Nanobody design against a DNA ligase D phosphoesterase domain

The target is a DNA ligase D 3'-phosphoesterase domain-containing protein from Planctomycetota.

Target sequence: MNGNRFVVQEHTTPEGIHWDLMLERDGVLLTFRLEDEPAQSLGHTVRAVKIFDHPLRFLTYEGPVQKGTGNVRIADRGAYECRSQSEDLLALALDGIVLRGDFTLTRIEGDEWRFSAQNAHERG

Starting nanobody: EVQLVESGGGLVQAGGSLRLFCAASGFAVSDYWMAWLRQAPGKRREWVALITTDGDTAYADSVKDRFTISRDNAKNTVSLQMNSLKPEDTAIYFCARVENNRYTLWGQGTQVTVSS

Predicted structure:
Amino acid sequence: MNGNRFVVQEHTTPEGIHWDLMLERDGVLLTFRLEDEPAQSLGHTVRAVKIFDHPLRFLTYEGPVQKGTGNVRIADRGAYECRSQSEDLLALALDGIVLRGDFTLTRIEGDEWRFSAQNAHERG
Amino acid sequence: EVQLVESGGGLVQAGGSLRLFCAASGFAVSDYWMAWLRQAPGKRREWVALITTDGDTAYADSVKDRFTISRDNAKNTVSLQMNSLKPEDTAIYFCARVENNRYTLWGQGTQVTVSS
């Protein structure tokens, strides 16, 4: 269970802001791009996209990216525990500043996933 | 014109090696994160390898220690060295440009077939 940390990076670009949930696993960061602010997952299902793993240094990195056209800051951080895992589901206990409690990542199709707190209400 | 063109695919026996190349036009590969992805018959496209502008790399678990991504800024290319190939590595391999954690440009792909 060593190395079970997570971060949420807030990535500001000229086109807008997006968030990436990153879970430390086996020396890299398993990464999901969130389509809404992380806090929305506490009450609603948030659309997520599974993307490439990130190098571990992004667990703590803040600053410019994309040769200065983008900037990242850490919007949340903490420990996590994977309670169960399958090809289409990650059940997570997150202990962050914003994201605290039990959450799920559930694959819908391909790289499209959903992220929410276990008791979150789905939006219509 | 902005494009990526993959090459180097082919038929290879299990246990063999193959090197793929991705030539970029219209932009410098040194300015972007670059990735390789693959799509096996009947499966979804999956990410394989990443190289950042700072030279950090990351690999999918299925290819770790067998594949190596690299970049040649002088030739404006990205390459994927594939060793210890297995039949399950059979796929169309795509090079992609990454901007702000999105794939923003794709090549047409090159076929790799690994026979036993």

The target's site includes a loop from Phe52 to Pro55, helical Arg57 and Phe58, strand residues His11, Thr13 and Arg33, and another loop carrying Gln66 and Lys67. Numbering is sequential along each chain, with no antibody scheme.

All structures and binding effects here are computed, and none is measured. Each mutant is made from, and compared with, the reference: the best nanobody so far.

1. Problem: True or false: p.Leu50Phe in CDR2 would outperform the reference. Solution: False; it is predicted to bind far worse. Both side chains rest against target Phe52, so the contacts leave the loss unexplained. The ring may be too bulky.

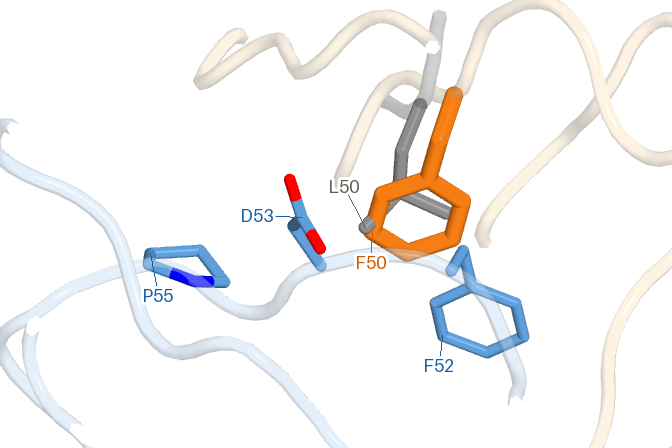
The p.Leu50Phe mutation near target Phe52, Asp53 and Pro55, with the old side chain gray, the new orange and the target blue. Each close-up shows one of several predicted models, with close polar atoms joined by dashes; a bond that most other predictions lack is treated as absent in the text.

2. Problem: Does p.Asn100Asp in CDR3 make a better or a worse binder? Solution: Neither; predicted binding stays comparable. Aspartate resembles asparagine in shape, keeping the hydrogen bond to target His11 and the contact with target Thr13.

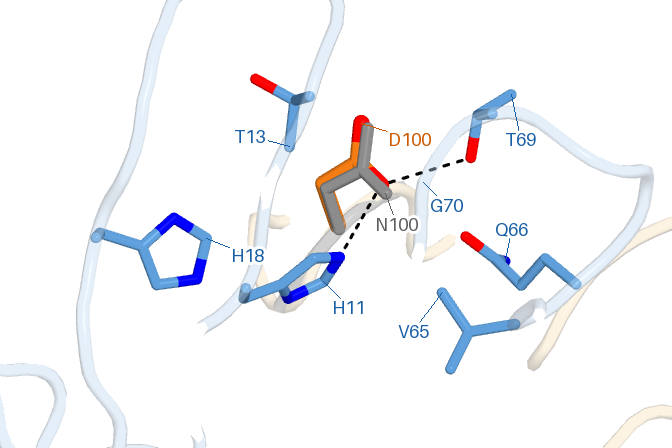
The p.Asn100Asp mutation near target His11 and Thr13.

3. Problem: What do p.Leu50Tyr and p.Thr52Asp in CDR2, with p.Asn101His in CDR3, do to binding? Solution: They greatly weaken predicted binding. The original residues meet target Phe52, Pro55 and Asp20, respectively, but the mutant cannot be placed reliably. Blame cannot be divided from this mutant alone.

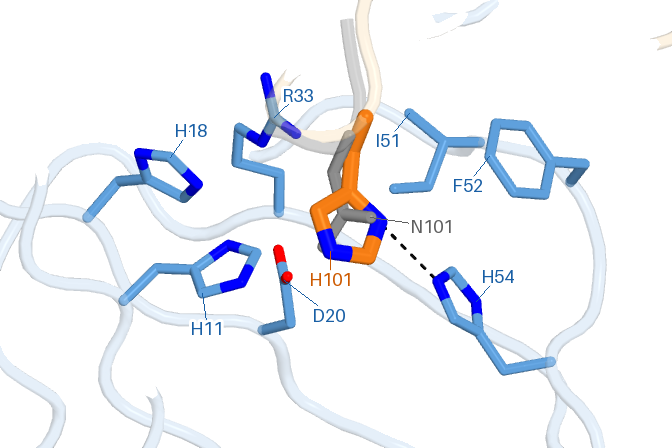
The p.Asn101His mutation near target Asp20, Arg33 and His54.

4. Problem: Choose one label for p.Asn101Leu: beneficial, detrimental or neutral. Solution: Detrimental, by prediction. Asparagine hydrogen-bonds to target Asp20 and His54. Leucine cannot, though it keeps the backbone bond to target Arg33 and contacts target His11, Ile51, Phe52 and His54. Binder Val98 gains a backbone bond to target Gln66, but greasy bulk probably suits this partly polar recess poorly.

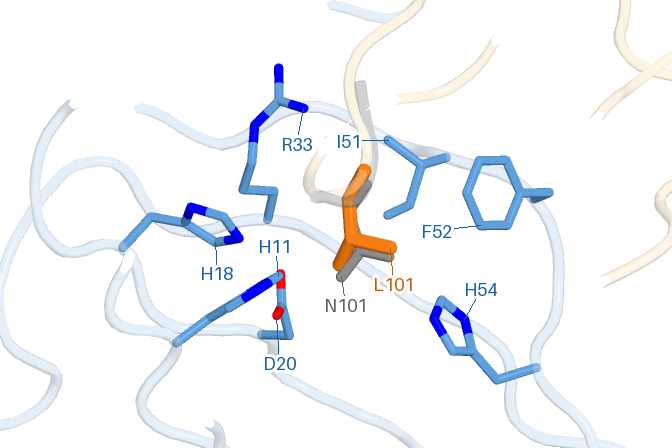
The p.Asn101Leu mutation near target His11, Asp20, Phe52 and His54.

5. Problem: Determine whether binding rises after p.Asn101His alone. Solution: No, predicted binding falls steeply. Asparagine's hydrogen bonds give way to an uncertain binding arrangement. Histidine is polar but larger, which suggests limited room.

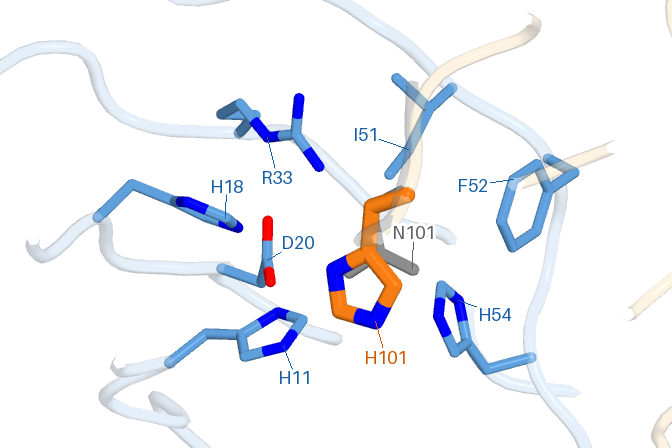
The p.Asn101His mutation near target His11, Asp20 and His54.

6. Problem: True or false: p.Leu50Ile and p.Asp54Tyr in CDR2, with p.Arg102Lys in CDR3, would beat the reference. Solution: False; the prediction is roughly a tie. Isoleucine still meets target Phe52, while tyrosine replaces a salt bridge to target Arg57 with packing. Lysine leaves the like-charged target Arg33 and pairs with target Glu15, but binder Asp61 nears target Asp53. Gains and losses may cancel.

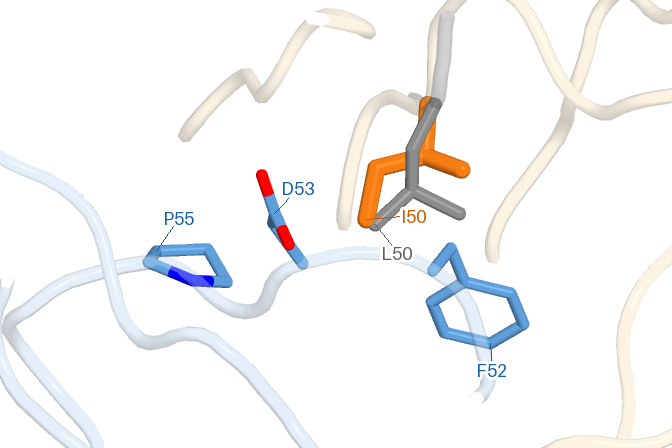
The p.Leu50Ile mutation near target Phe52, Asp53 and Pro55.

7. Problem: Is the binder better or worse with p.Trp33His in CDR1, p.Thr57Val in CDR2 and p.Glu99Asn in CDR3? Solution: Worse, as modelled. Tryptophan covers target Phe52, His54 and Phe58, whereas histidine only hydrogen-bonds to target Gln66. The other positions graze the target before and after, so lost aromatic packing is the likeliest cause, though unproven.

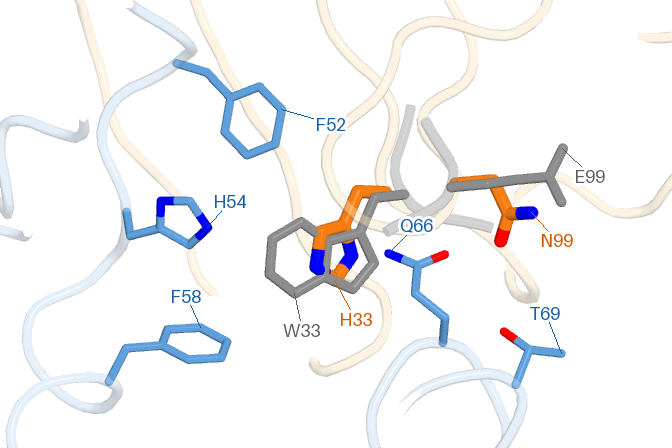
The p.Trp33His and p.Glu99Asn mutations near target Phe52, His54, Phe58 and Gln66.

8. Problem: How do p.Asp56Lys and p.Thr57His in CDR2, with p.Tyr103Phe in CDR3, affect binding? Solution: Predicted binding weakens sharply, and no dependable complex emerges. Lysine puts positive charge where aspartate paired with target Arg57, a plausible penalty. Changing the tyrosine against target Phe52, or the peripheral threonine, may also matter.

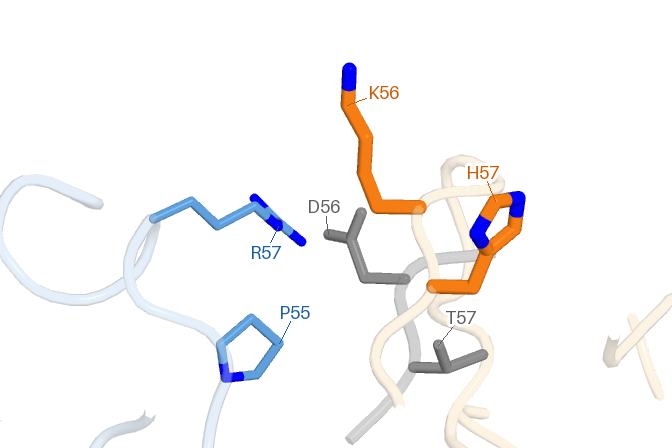
The p.Asp56Lys and p.Thr57His mutations near target Pro55 and Arg57.

9. Problem: Is p.Val98Ile in CDR3 beneficial, detrimental or neutral? Solution: Beneficial in the prediction, and it becomes the reference. Both residues contact target Phe52. Isoleucine's extra carbon may fill the space more snugly while preserving valine's branching near the backbone.

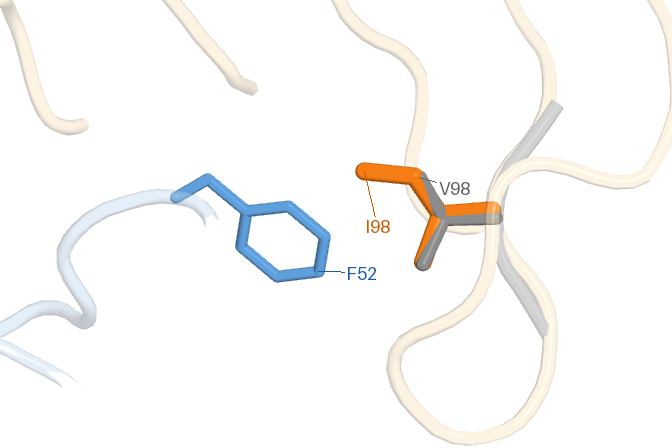
The p.Val98Ile mutation beside target Phe52.

10. Problem: Determine whether binding rises after p.Asp56Glu. Solution: No, predicted binding stays about flat, and the reference stands. The longer acid preserves the salt bridge to target Arg57 and the packing on target Pro55, so either length seems to serve.

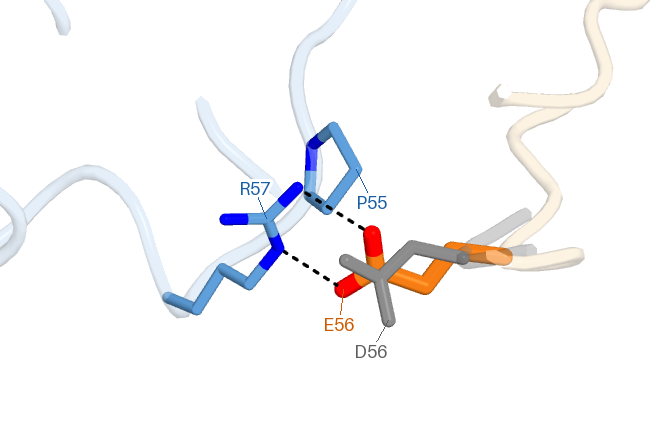
The p.Asp56Glu mutation beside target Pro55 and Arg57.

11. Problem: True or false: p.Asp54Ser, p.Asp56Glu and p.Asn101Gly together would outperform the reference. Solution: True, by prediction, and all three carry forward. Serine gives up a salt bridge to target Arg57, while glutamate keeps its own. Glycine sheds asparagine's side-chain bonds but retains the backbone bond to target Arg33. Binder Tyr32 and Asn100 gain contacts with target Gln66, and binder Asp61 pairs with target Arg25. Removing bulk may let CDR3 settle, although glycine's contribution is not isolated.

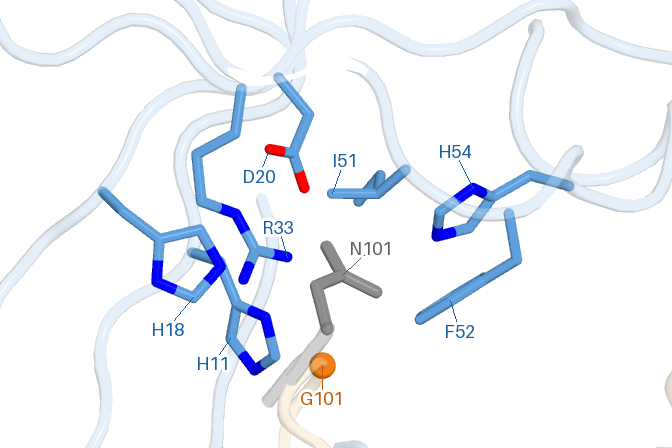
The p.Asn101Gly mutation near target Asp20, Arg33 and His54.

12. Problem: Would you judge the binder better or worse after p.Ala58Val in CDR2? Solution: Better, as computed, and this is the new reference. Alanine reaches only target Asp53, while valine also meets target Val28 and Pro55, probably filling a small hydrophobic gap.

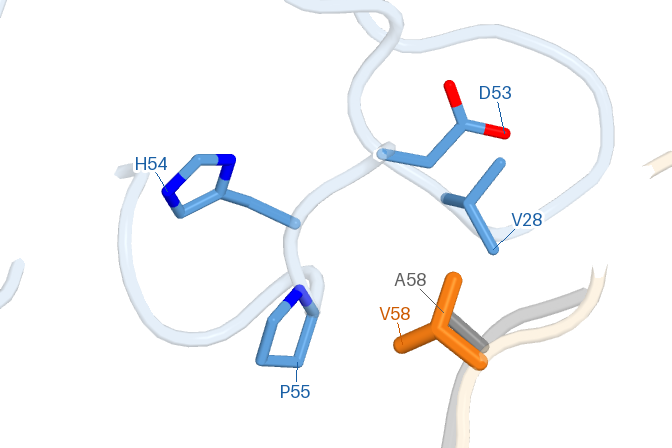
The p.Ala58Val mutation near target Val28, Asp53 and Pro55.

13. Problem: What do p.Ile98Leu, p.Asn100Asp and p.Arg102Asp, all in CDR3, do to binding? Solution: They greatly weaken it in the model, leaving the placement uncertain. The original residues lie by target Phe52, His11 and Arg33, respectively. Aspartate at 100 was tolerated earlier, and an acid near target Arg33 looks attractive, so the contacts offer no clear explanation.

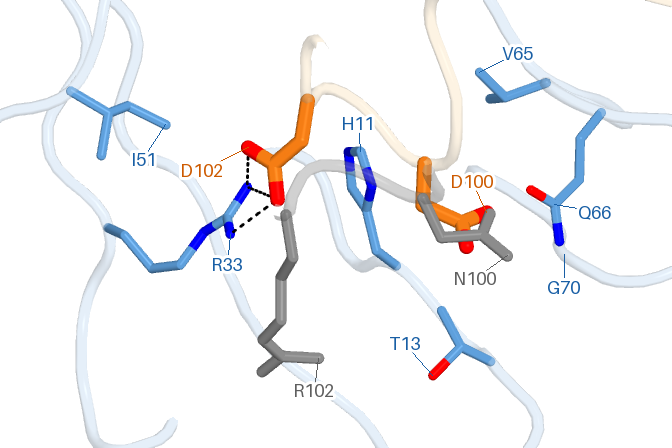
The p.Asn100Asp and p.Arg102Asp mutations near target His11, Thr13 and Arg33.

14. Problem: Label p.Trp33Asp, p.Ser54Asp and p.Ile98Leu together as beneficial, detrimental or neutral. Solution: Strongly detrimental, by prediction. Aspartate at 54 restores a salt bridge to target Arg57, and leucine still meets target Phe52. However, position 33 loses its hold on target Phe52, His54, Pro55 and Phe58, and binder Tyr32 leaves target Gln66. Losing tryptophan's broad face is again the main suspect.

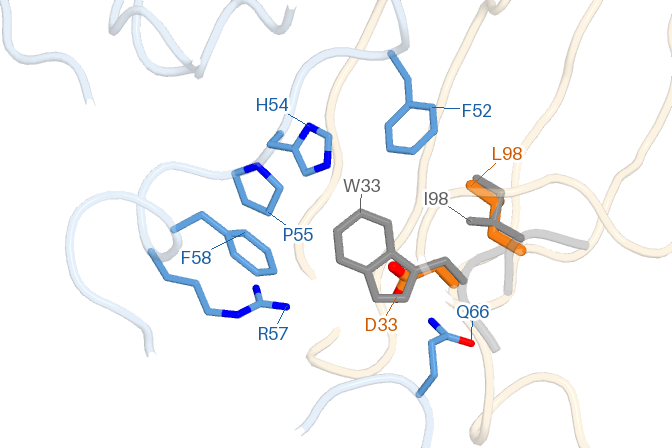
The p.Trp33Asp and p.Ile98Leu mutations near target Phe52, His54 and Phe58.

15. Problem: Determine whether binding rises after p.Glu99Tyr. Solution: No, predicted binding falls. Glutamate rests on target Gln66, whereas tyrosine hydrogen-bonds to the backbone of target Lys67 and Thr69. Binder Trp33 and Ile98 gain contacts along that loop, but binder Asp31 and Tyr32 lose theirs with target Gln66, and binder Asn100 loses its bond to target His11. The rearrangement apparently costs more than it returns.

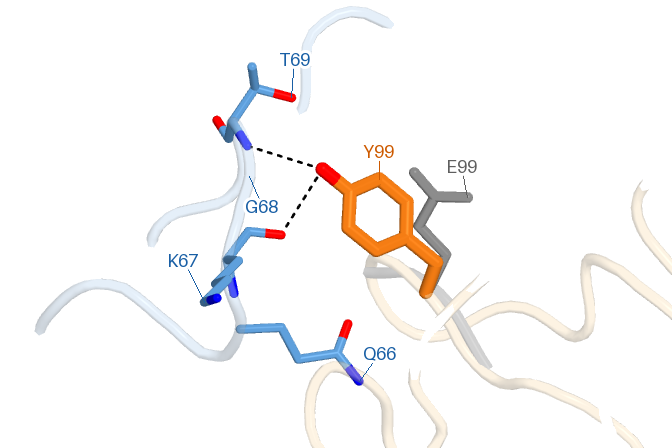
The p.Glu99Tyr mutation near target Gln66, Lys67 and Thr69.

16. Problem: True or false: p.Asp31Val in CDR1, with p.Glu56Tyr and p.Tyr103Pro, would beat the reference. Solution: False; predicted binding is far worse, with no trustworthy placement. The mutations remove the acids paired with target Lys67 and Arg57 and a ring against target Phe52. Proline may also distort CDR3, but these effects cannot be separated.

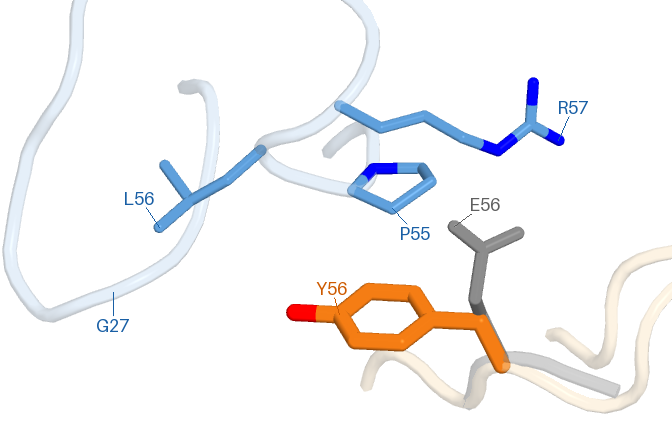
The p.Glu56Tyr mutation near target Pro55 and Arg57, with the mutant overlaid on the reference's pose.

17. Problem: Does p.Val58Ile give a better or a worse binder? Solution: Neither; predicted binding is comparable, and valine stays. Isoleucine keeps target Asp53 and Pro55 but exchanges target Val28 for His54, apparently an even trade.

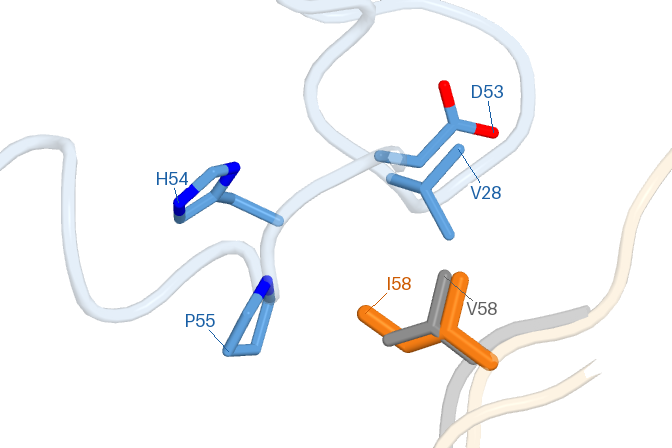
The p.Val58Ile mutation near target Val28, Asp53, His54 and Pro55.

The best design is mutant 12, which carries p.Asp54Ser, p.Asp56Glu, p.Ala58Val, p.Val98Ile and p.Asn101Gly. It is predicted to bind far better than the starting nanobody, with a confidently modelled interface.

Final nanobody: EVQLVESGGGLVQAGGSLRLFCAASGFAVSDYWMAWLRQAPGKRREWVALITTSGETVYADSVKDRFTISRDNAKNTVSLQMNSLKPEDTAIYFCARIENGRYTLWGQGTQVTVSS

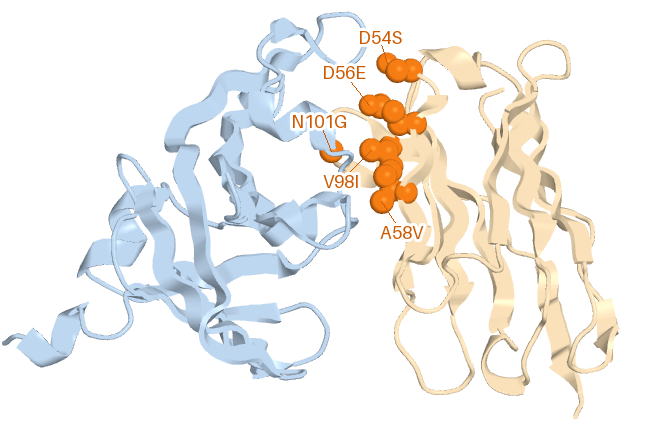
The final complex, with the target pale blue, the binder pale orange and side chains that differ from the start as orange spheres.

What does this target want? The predictions favor hydrophobic cover around target Phe52, supplied by binder Trp33, Trp47, Leu50, Ile98 and Tyr103, and a branched aliphatic residue at binder position 58 beside target Pro55. Around that core, they favor acids at binder positions 31 and 56 facing target Lys67 and Arg57, and a small hydrogen-bonding side chain at 100 facing target His11. Glycine at binder position 101 and serine at 54 succeed in combination with glutamate at 56.

The predictions argue against aromatic rings at binder position 50, leucine or histidine at 101, and tyrosine at 99. With less certainty, because these mutations come only in groups, they also discourage replacing binder Trp33 or removing the negative charge at 56.